# Reshaping a nanobody against a DUF3303 protein

The target was a DUF3303 domain-containing protein from Alphaproteobacteria.

Target sequence: MNVFFHGTISAGFEVLKTRIEDHMAGEMGKWVSEYRLADLGDGEVMCAMNVTDMESFGSLISSPEEAQWDIDNGAKYKSYMMEEMQDG

Starting nanobody, numbered sequentially rather than by an antibody scheme: DVQLVESGGGSVQAGGSLRLSCAASGKLSSNYVVGWFRQAPGKEREGVAAGIVLFGGFYYADSVKGRFTVSLDNAENTVYLQMNSLKPEDTALYYCAAWEGGDDYDFDDGNADYWGQGTQVTVSS

Predicted complex (target, then binder):
């Protein structure tokens, strides 16, 4: 896993889950090999992803369509890069 | 406070190339969205390209896709716009823009938190 999202979604966890499943069935599935989604309650969510094509992934999530979806569903999140710790 | 300063504008014949630079006065946080907008005389300002700094990938307007490329130099805190195969319709004032986070980002609305002064690009037939 190399990308992590933490945030809230006013429309609720199931809406986010369905959106991610739809994306994985589409073009995002070409650039993300696995993900784990967690429901923290009260609209709070976390998602870890293994992104294999960062440029294509970045282009998708920066699109006007994704920006509008976040607005329409009240999705607000912070993004993080993760690096697996290595033994010396 | 981030200040954005564009450079590299100028005049070129159709089919030519230009490279615009946008130097940021402060560090662009990884969660910032950065991008390029343009405004031709008598038209509304329109998005050219934008993306989240962290990921390094960019969304492009259909009118420039395949001809324009954005790149980042995190060490120099600079955003570039490489413009190839320029057309007269690309003539505009080009602005560098940044959002402090993705929550308010809107490619079509031009509601960025920070704007540069603009650099003129003129493409003649």

All structures and outcomes described here were predicted by computation, and none was measured in an experiment.

## Round 1: Y105N

Tyr105, in the nanobody's CDR3, lay against target Ser62 and Ala67 and hydrogen-bonded to the Ser62 backbone. Replacing it with asparagine was predicted to weaken binding greatly, so the starting design remained the incumbent. The variant could not be placed reliably on the target. Asparagine can donate a hydrogen bond, but it probably lacked the reach and surface of the ring.

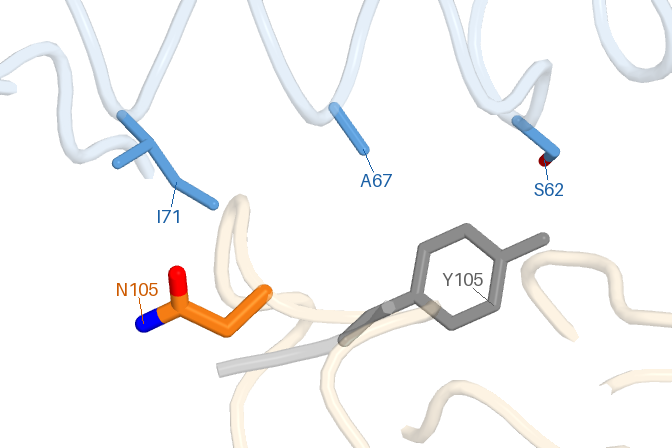
Y105N is shown with the old side chain in gray, the new one in orange, and target Ser62, Ala67 and Ile71 in blue. Each close-up shows one of several predicted models, with close polar atoms joined by dashes; only those that persist from model to model count as bonds in the text.

## Round 2: I52R/F58V/D103N

In CDR2, Ile52 touched target Ile61, and the backbones of Ile52 and Phe58 hydrogen-bonded to target Ser62 and Ser59, respectively. Asp103 in CDR3 rested against target Lys76. Changing all three was expected to reduce affinity, and the incumbent stayed. No dependable binding arrangement emerged. A charged arginine may have suited hydrophobic Ile61 poorly, although its effect was not isolated.

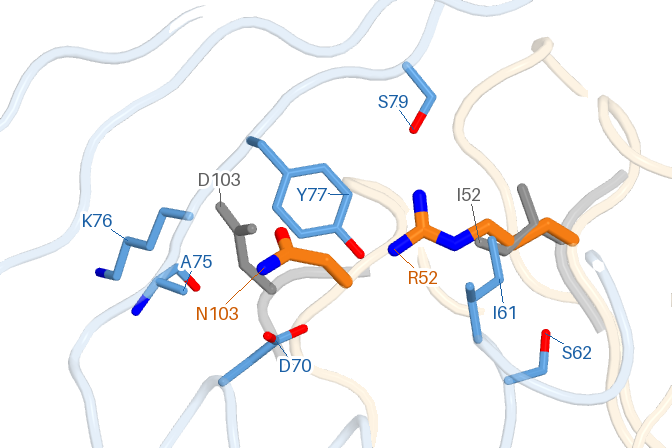
D103N and I52R are overlaid on the incumbent's pose, near target Ile61, Ser62, Asp70 and Lys76.

## Round 3: L54I/D106S/D109S

Leu54 in CDR2 lay along a target strand at Ser79, Tyr80 and Met81, while CDR3 residues Asp106 and Asp109 had no consistent target contact. This combination was predicted to strengthen binding and became the incumbent.

Ile54 met the same strand residues, and neither serine engaged the target, so the contacts did not explain the gain. Isoleucine's different branching may have fitted better, or shedding negative charge may have eased the approach to an acidic target.

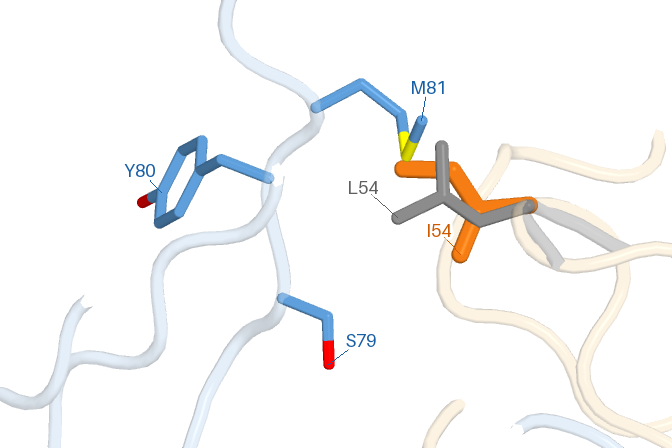
L54I is shown beside target Ser79, Tyr80 and Met81.

## Round 4: N31T/I54Y/D104E

Asn31 in CDR1 hydrogen-bonded to the backbone of target Ser79. Nanobody Ile54 covered the same strand, and Asp104 in CDR3 grazed target Ile71. The substitutions were predicted to diminish binding sharply and were dropped. The modelled complex was too uncertain to interpret. Threonine may have missed the backbone bond, or tyrosine may have crowded the strand.

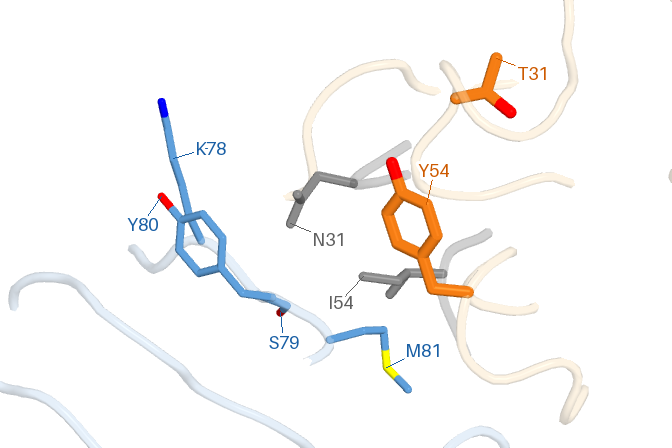
I54Y and N31T appear with target Lys78, Ser79, Tyr80 and Met81.

## Round 5: Y59E/D104R/F107I

Tyr59 in CDR2 contacted target Ser62, Ser63 and Pro64. In CDR3, Phe107 also met that proline, and Asp104 brushed target Ile71. The trio was expected to reduce affinity severely, leaving the incumbent in place. There was no trustworthy pose to inspect. Aromatic rings often sit favorably against proline, so removing both could have been costly, though the arginine might also have contributed.

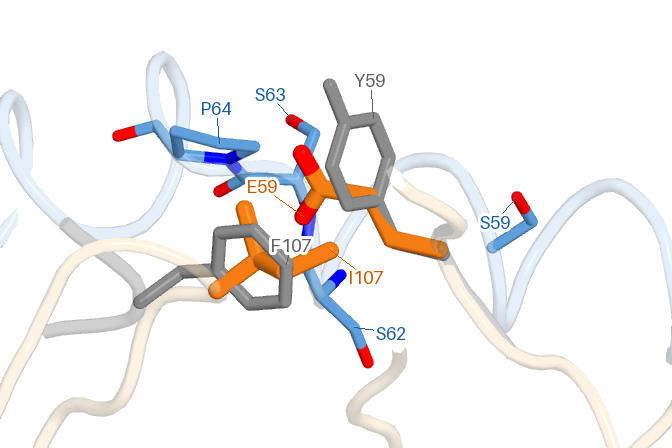
Y59E and F107I are superimposed on the incumbent's pose beside target Ser59, Ser62, Ser63 and Pro64.

## Round 6: I54D/S106V/F107L

Nanobody Ile54 sat against target Ser79 through Met81, Ser106 had no lasting partner, and Phe107 touched target Pro64. These substitutions were predicted to weaken binding greatly and were not kept. The variant found no convincing position on the target. Plausible causes included placing a charge against the nonpolar parts of the strand and taking a ring away from the proline.

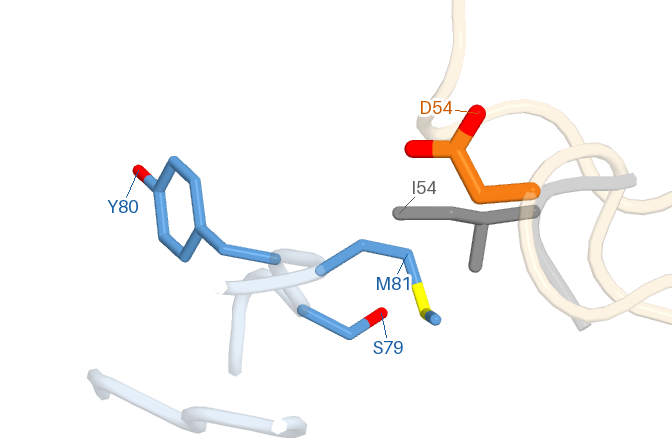
I54D is drawn with target Ser79, Tyr80 and Met81.

## Round 7: Y32S/F55Y/D104Y

Phe55 in CDR2 occupied a largely hydrophobic pocket formed by target Val3, Phe5, Met54, Phe57, Ile61, Ser79 and Met81. Nanobody Asp104 only skimmed target Ile71, and Tyr32 in CDR1 made no regular contact. Together the substitutions were predicted to boost binding, and all were carried forward.

Tyr55 stayed in the pocket, giving up Phe5 and Met81 but reaching target Gly58 and hydrogen-bonding to Ser79. Tyr104 spread across target Asp70, Ile71, Gly74 and Lys76, while Ser32 remained unengaged. Nanobody Asn31 also settled against Ser79, and Asp103 lost its contact with Lys76. Either the new hydrogen bond or the broader surface at position 104 could have supplied the gain.

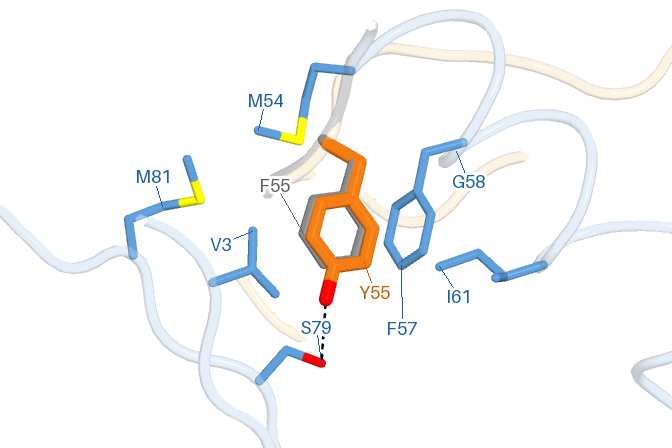
F55Y is shown among target Val3, Met54, Phe57, Gly58, Ile61, Ser79 and Met81.

## Round 8: Y105R

Arginine replaced nanobody Tyr105, which still touched target Ser62 and Ala67 and bonded to the Ser62 backbone. This single change was expected to reduce affinity drastically, and the incumbent held. No reliable complex was obtained. Since long arginine fared poorly just as short asparagine had, the site probably depended on tyrosine's flat ring, its precisely held hydroxyl, or both.

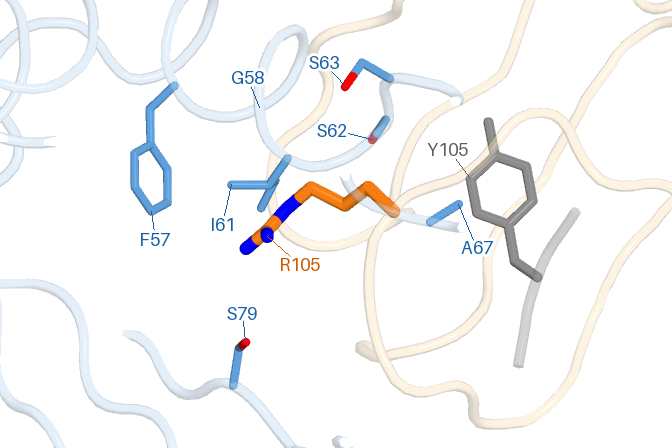
Y105R is laid over the incumbent's pose amid target residues including Ile61, Ser62, Ser63 and Ala67.

## Round 9: Y55W

Nanobody Tyr55, which filled the hydrophobic pocket and hydrogen-bonded to target Ser79, became tryptophan. The swap was predicted to diminish binding greatly and was discarded.

Trp55 touched all of tyrosine's partners plus target Phe5 and Met81, but the hydrogen bond disappeared. Phenylalanine had lacked that bond too, so an awkward fit of the bulkier ring may have added to the penalty. Touching more residues did not amount to fitting better.

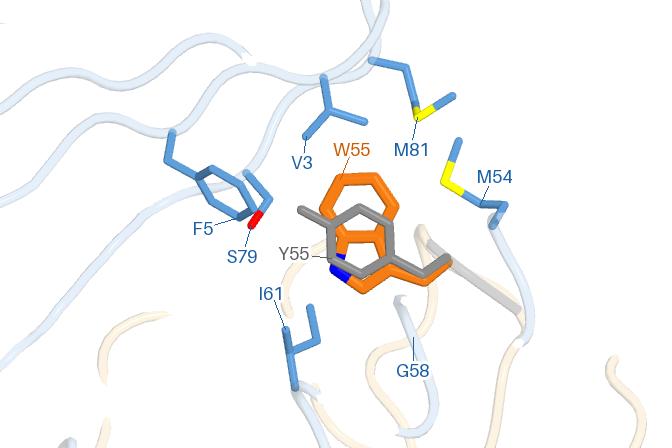
Y55W is drawn with target Val3, Phe5, Met54, Gly58, Ile61, Ser79 and Met81.

## Round 10: G101S

Gly101 in CDR3, which had no persistent target contact, was changed to serine. The substitution was expected to enhance affinity, and this variant took over as the incumbent.

Ser101 made only glancing contact with target Lys78, but its neighbor Gly102 gained a backbone hydrogen bond to target Lys76. Serine allows fewer backbone conformations than glycine, so it may have steadied the loop in a shape suited to that bond.

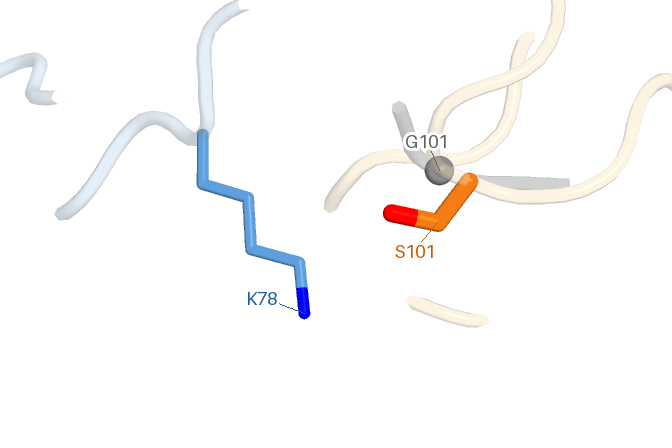
G101S is shown next to target Lys78.

## Round 11: I54G/G57P/Y104D

In CDR2, Ile54 covered target Ser79 through Met81, and Gly57 lightly touched target Glu55, Gly58, Ser59 and Ser62. Nanobody Tyr104 lay over the patch around target Ile71. The set was predicted to weaken binding severely, so the incumbent stood. The variant's placement was uncertain. It probably suffered from losing two contacting side chains, and proline may have distorted CDR2.

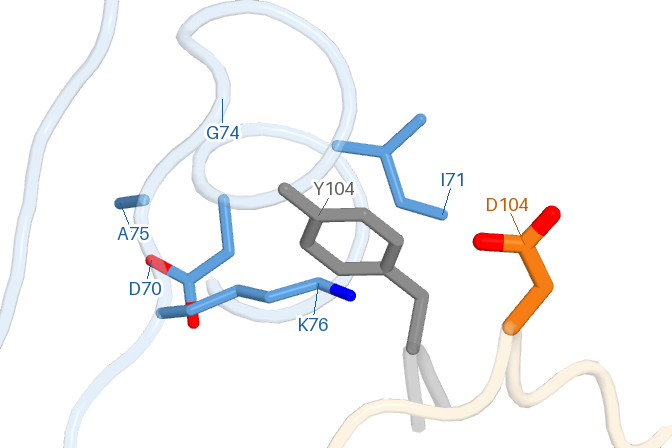
Y104D is overlaid on the incumbent's pose with target Asp70, Ile71, Gly74, Ala75 and Lys76.

## Round 12: F107L

Nanobody Phe107, resting on target Pro64, was changed to leucine, this time alone. That was predicted to diminish binding steeply, and phenylalanine was retained. Leu107 still touched Pro64, so no lost partner accounted for the result. A likely explanation was that an aromatic face interacts with proline's ring hydrogens in a way leucine cannot.

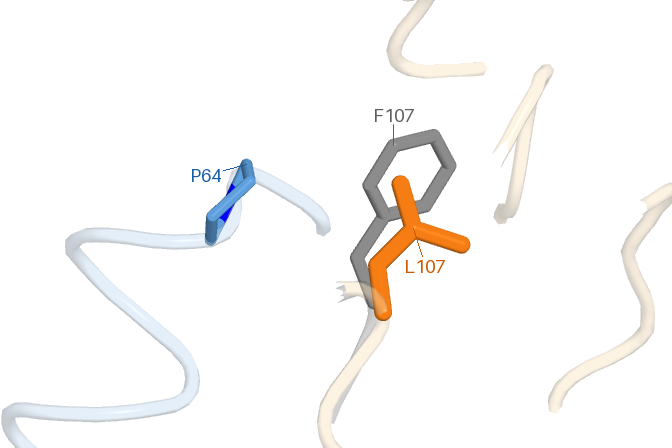
F107L appears beside target Pro64.

## Round 13: I54V

Nanobody Ile54 spanned target Ser79, Tyr80 and Met81. Shortening it to valine was expected to reduce affinity greatly, and the incumbent was unchanged. Val54 reached only Met81. Both leucine and isoleucine had covered the whole stretch, which suggested that their extra carbon was needed to bridge the gap.

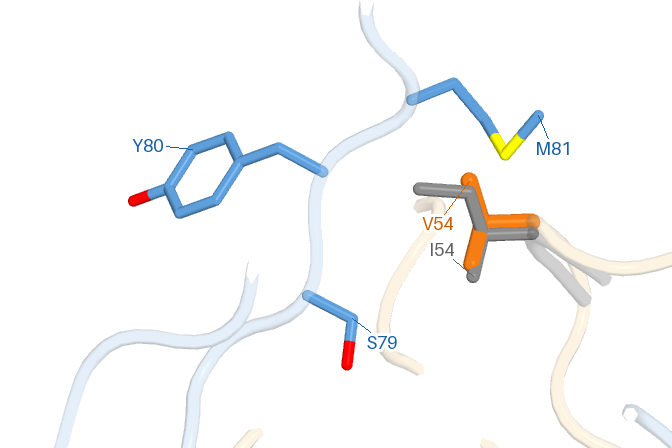
I54V is shown against target Ser79, Tyr80 and Met81.

## Round 14: I54V/F58M/Y105F

Nanobody Ile54 lay along the target strand, Phe58 bonded through its backbone to target Ser59, and Tyr105 engaged target Ser62 and Ala67. Predicted to weaken binding sharply, this combination was set aside. It gave no credible pose. Phenylalanine lacks tyrosine's hydrogen-bonding hydroxyl, but I54V alone had already been very costly, so little could be inferred about the other two substitutions.

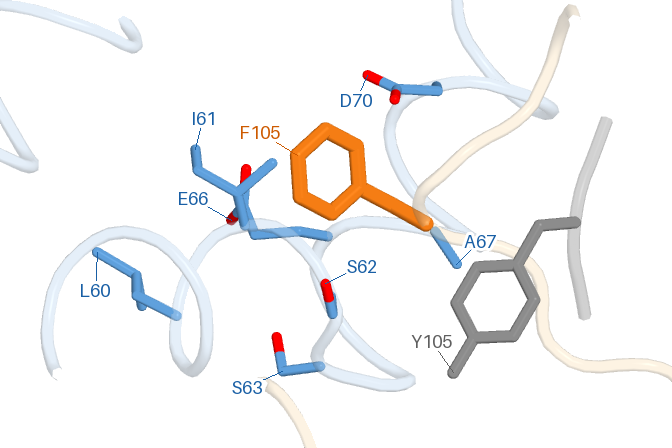
Y105F is superimposed on the incumbent's pose near target residues including Ile61, Ser62, Glu66 and Ala67.

## Round 15: V33R/Y55F/G57R

Val33 in CDR1 had no stable target contact. In CDR2, Tyr55 occupied the pocket and Gly57 skimmed the target helix around Gly58. The changes were predicted to diminish binding greatly and were not adopted.

Arg33 hydrogen-bonded to target Ser62 and the Ile61 backbone, while Arg57 touched target Met54 and formed a salt bridge with Glu55. Phe55 regained its original pocket contacts but lacked the bond to target Ser79. The backbone bonds from nanobody Ile52 and Phe58 to target Ser62 and Ser59 also vanished. The arginines may have displaced CDR2, costing more than their new interactions returned.

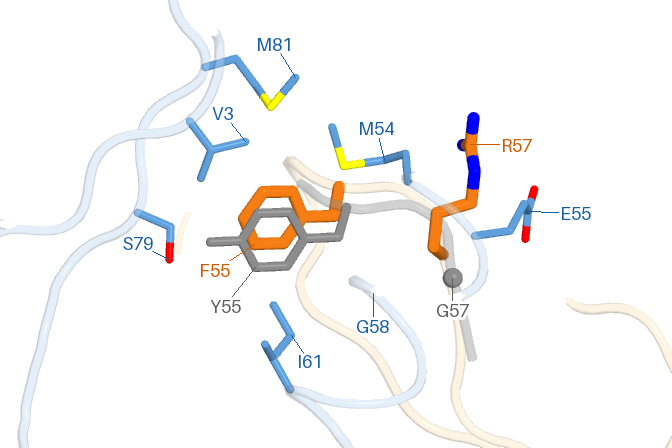
Y55F and G57R are drawn with target Val3, Met54, Glu55, Gly58, Ile61, Ser79 and Met81.

## Round 16: Y59F

Nanobody Tyr59, lying against target Ser62, Ser63 and Pro64, became phenylalanine. Predicted binding was essentially unchanged, and the incumbent kept its tyrosine. Phe59 preserved the same contacts, and nanobody Tyr104 gained a hydrogen bond to the backbone of target Ala75 without evident net benefit. The ring therefore seemed to matter more than the hydroxyl at position 59.

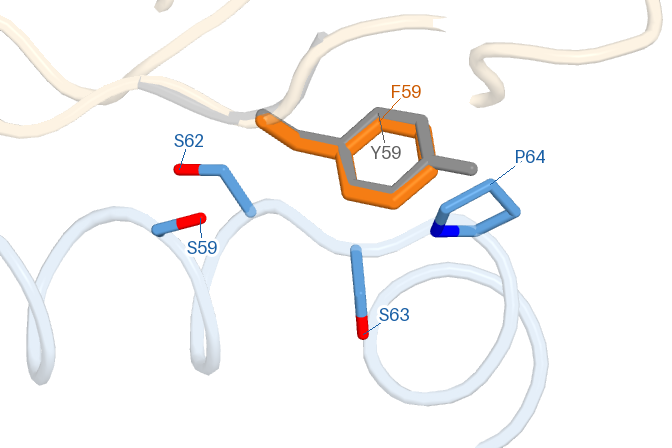
Y59F is shown with target Ser59, Ser62, Ser63 and Pro64.

## Round 17: I54G/S101G/D108E

Nanobody Ile54 contacted target Ser79 through Met81, while CDR3 residues Ser101 and Asp108 grazed target Lys78 and Pro64, respectively. Substituting all three was expected to reduce affinity severely, and the incumbent remained. No well-defined complex resulted. Stripping the side chain from position 54 and undoing G101S were both plausible causes, whereas the effect of D108E was unknown.

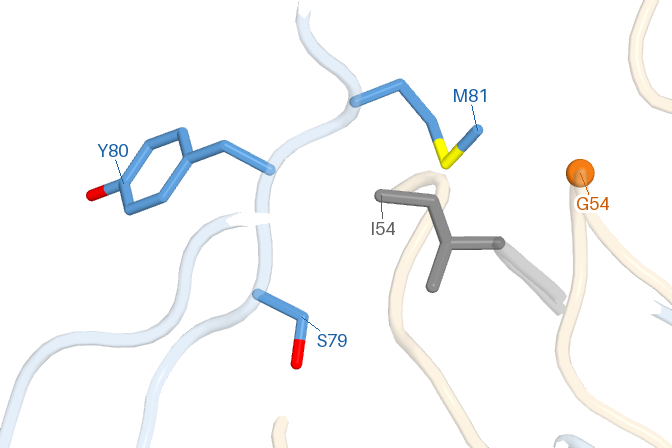
I54G is laid onto the incumbent's pose beside target Ser79, Tyr80 and Met81.

## The final design

The best design was the incumbent from round 10, carrying Y32S/L54I/F55Y/G101S/D104Y/D106S/D109S. Together these substitutions were predicted to strengthen binding greatly over the start, and the interface was modelled with confidence.

Final sequence: DVQLVESGGGSVQAGGSLRLSCAASGKLSSNSVVGWFRQAPGKEREGVAAGIVIYGGFYYADSVKGRFTVSLDNAENTVYLQMNSLKPEDTALYYCAAWESGDYYSFDSGNADYWGQGTQVTVSS

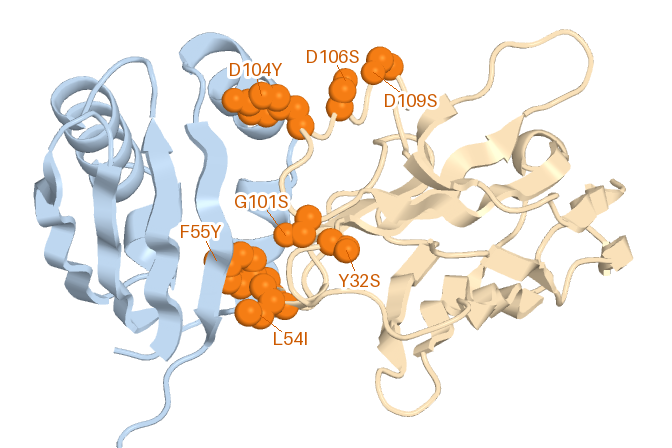
The whole final complex is shown with the target in pale blue, the nanobody in pale orange, and the side chains that differ from the start as orange spheres.

## What this target wants from a binder

In CDR2, the predictions favored isoleucine at position 54 along target Ser79 through Met81, tyrosine at 55 in the hydrophobic pocket, and either tyrosine or phenylalanine at 59. In CDR3, they favored tyrosine at 105 against target Ser62 and Ala67, phenylalanine at 107 on target Pro64, and serine over glycine at 101. Tyrosine at 104 extended the interface around target Ile71, although its benefit, like those of L54I, F55Y and the serines at 32, 106 and 109, was seen only in combination.

The favored design also kept hydrogen bonds involving backbone atoms, linking nanobody Asn31, Ile52, Phe58 and Gly102 to target Ser79, Ser62, Ser59 and Lys76, respectively.

The clearest things to avoid were valine at nanobody position 54, tryptophan at 55, asparagine or arginine at 105, and leucine at 107, each predicted to weaken binding greatly on its own. More tentatively, the predictions argued against adding bulky charged residues where they could unseat the CDR2 backbone.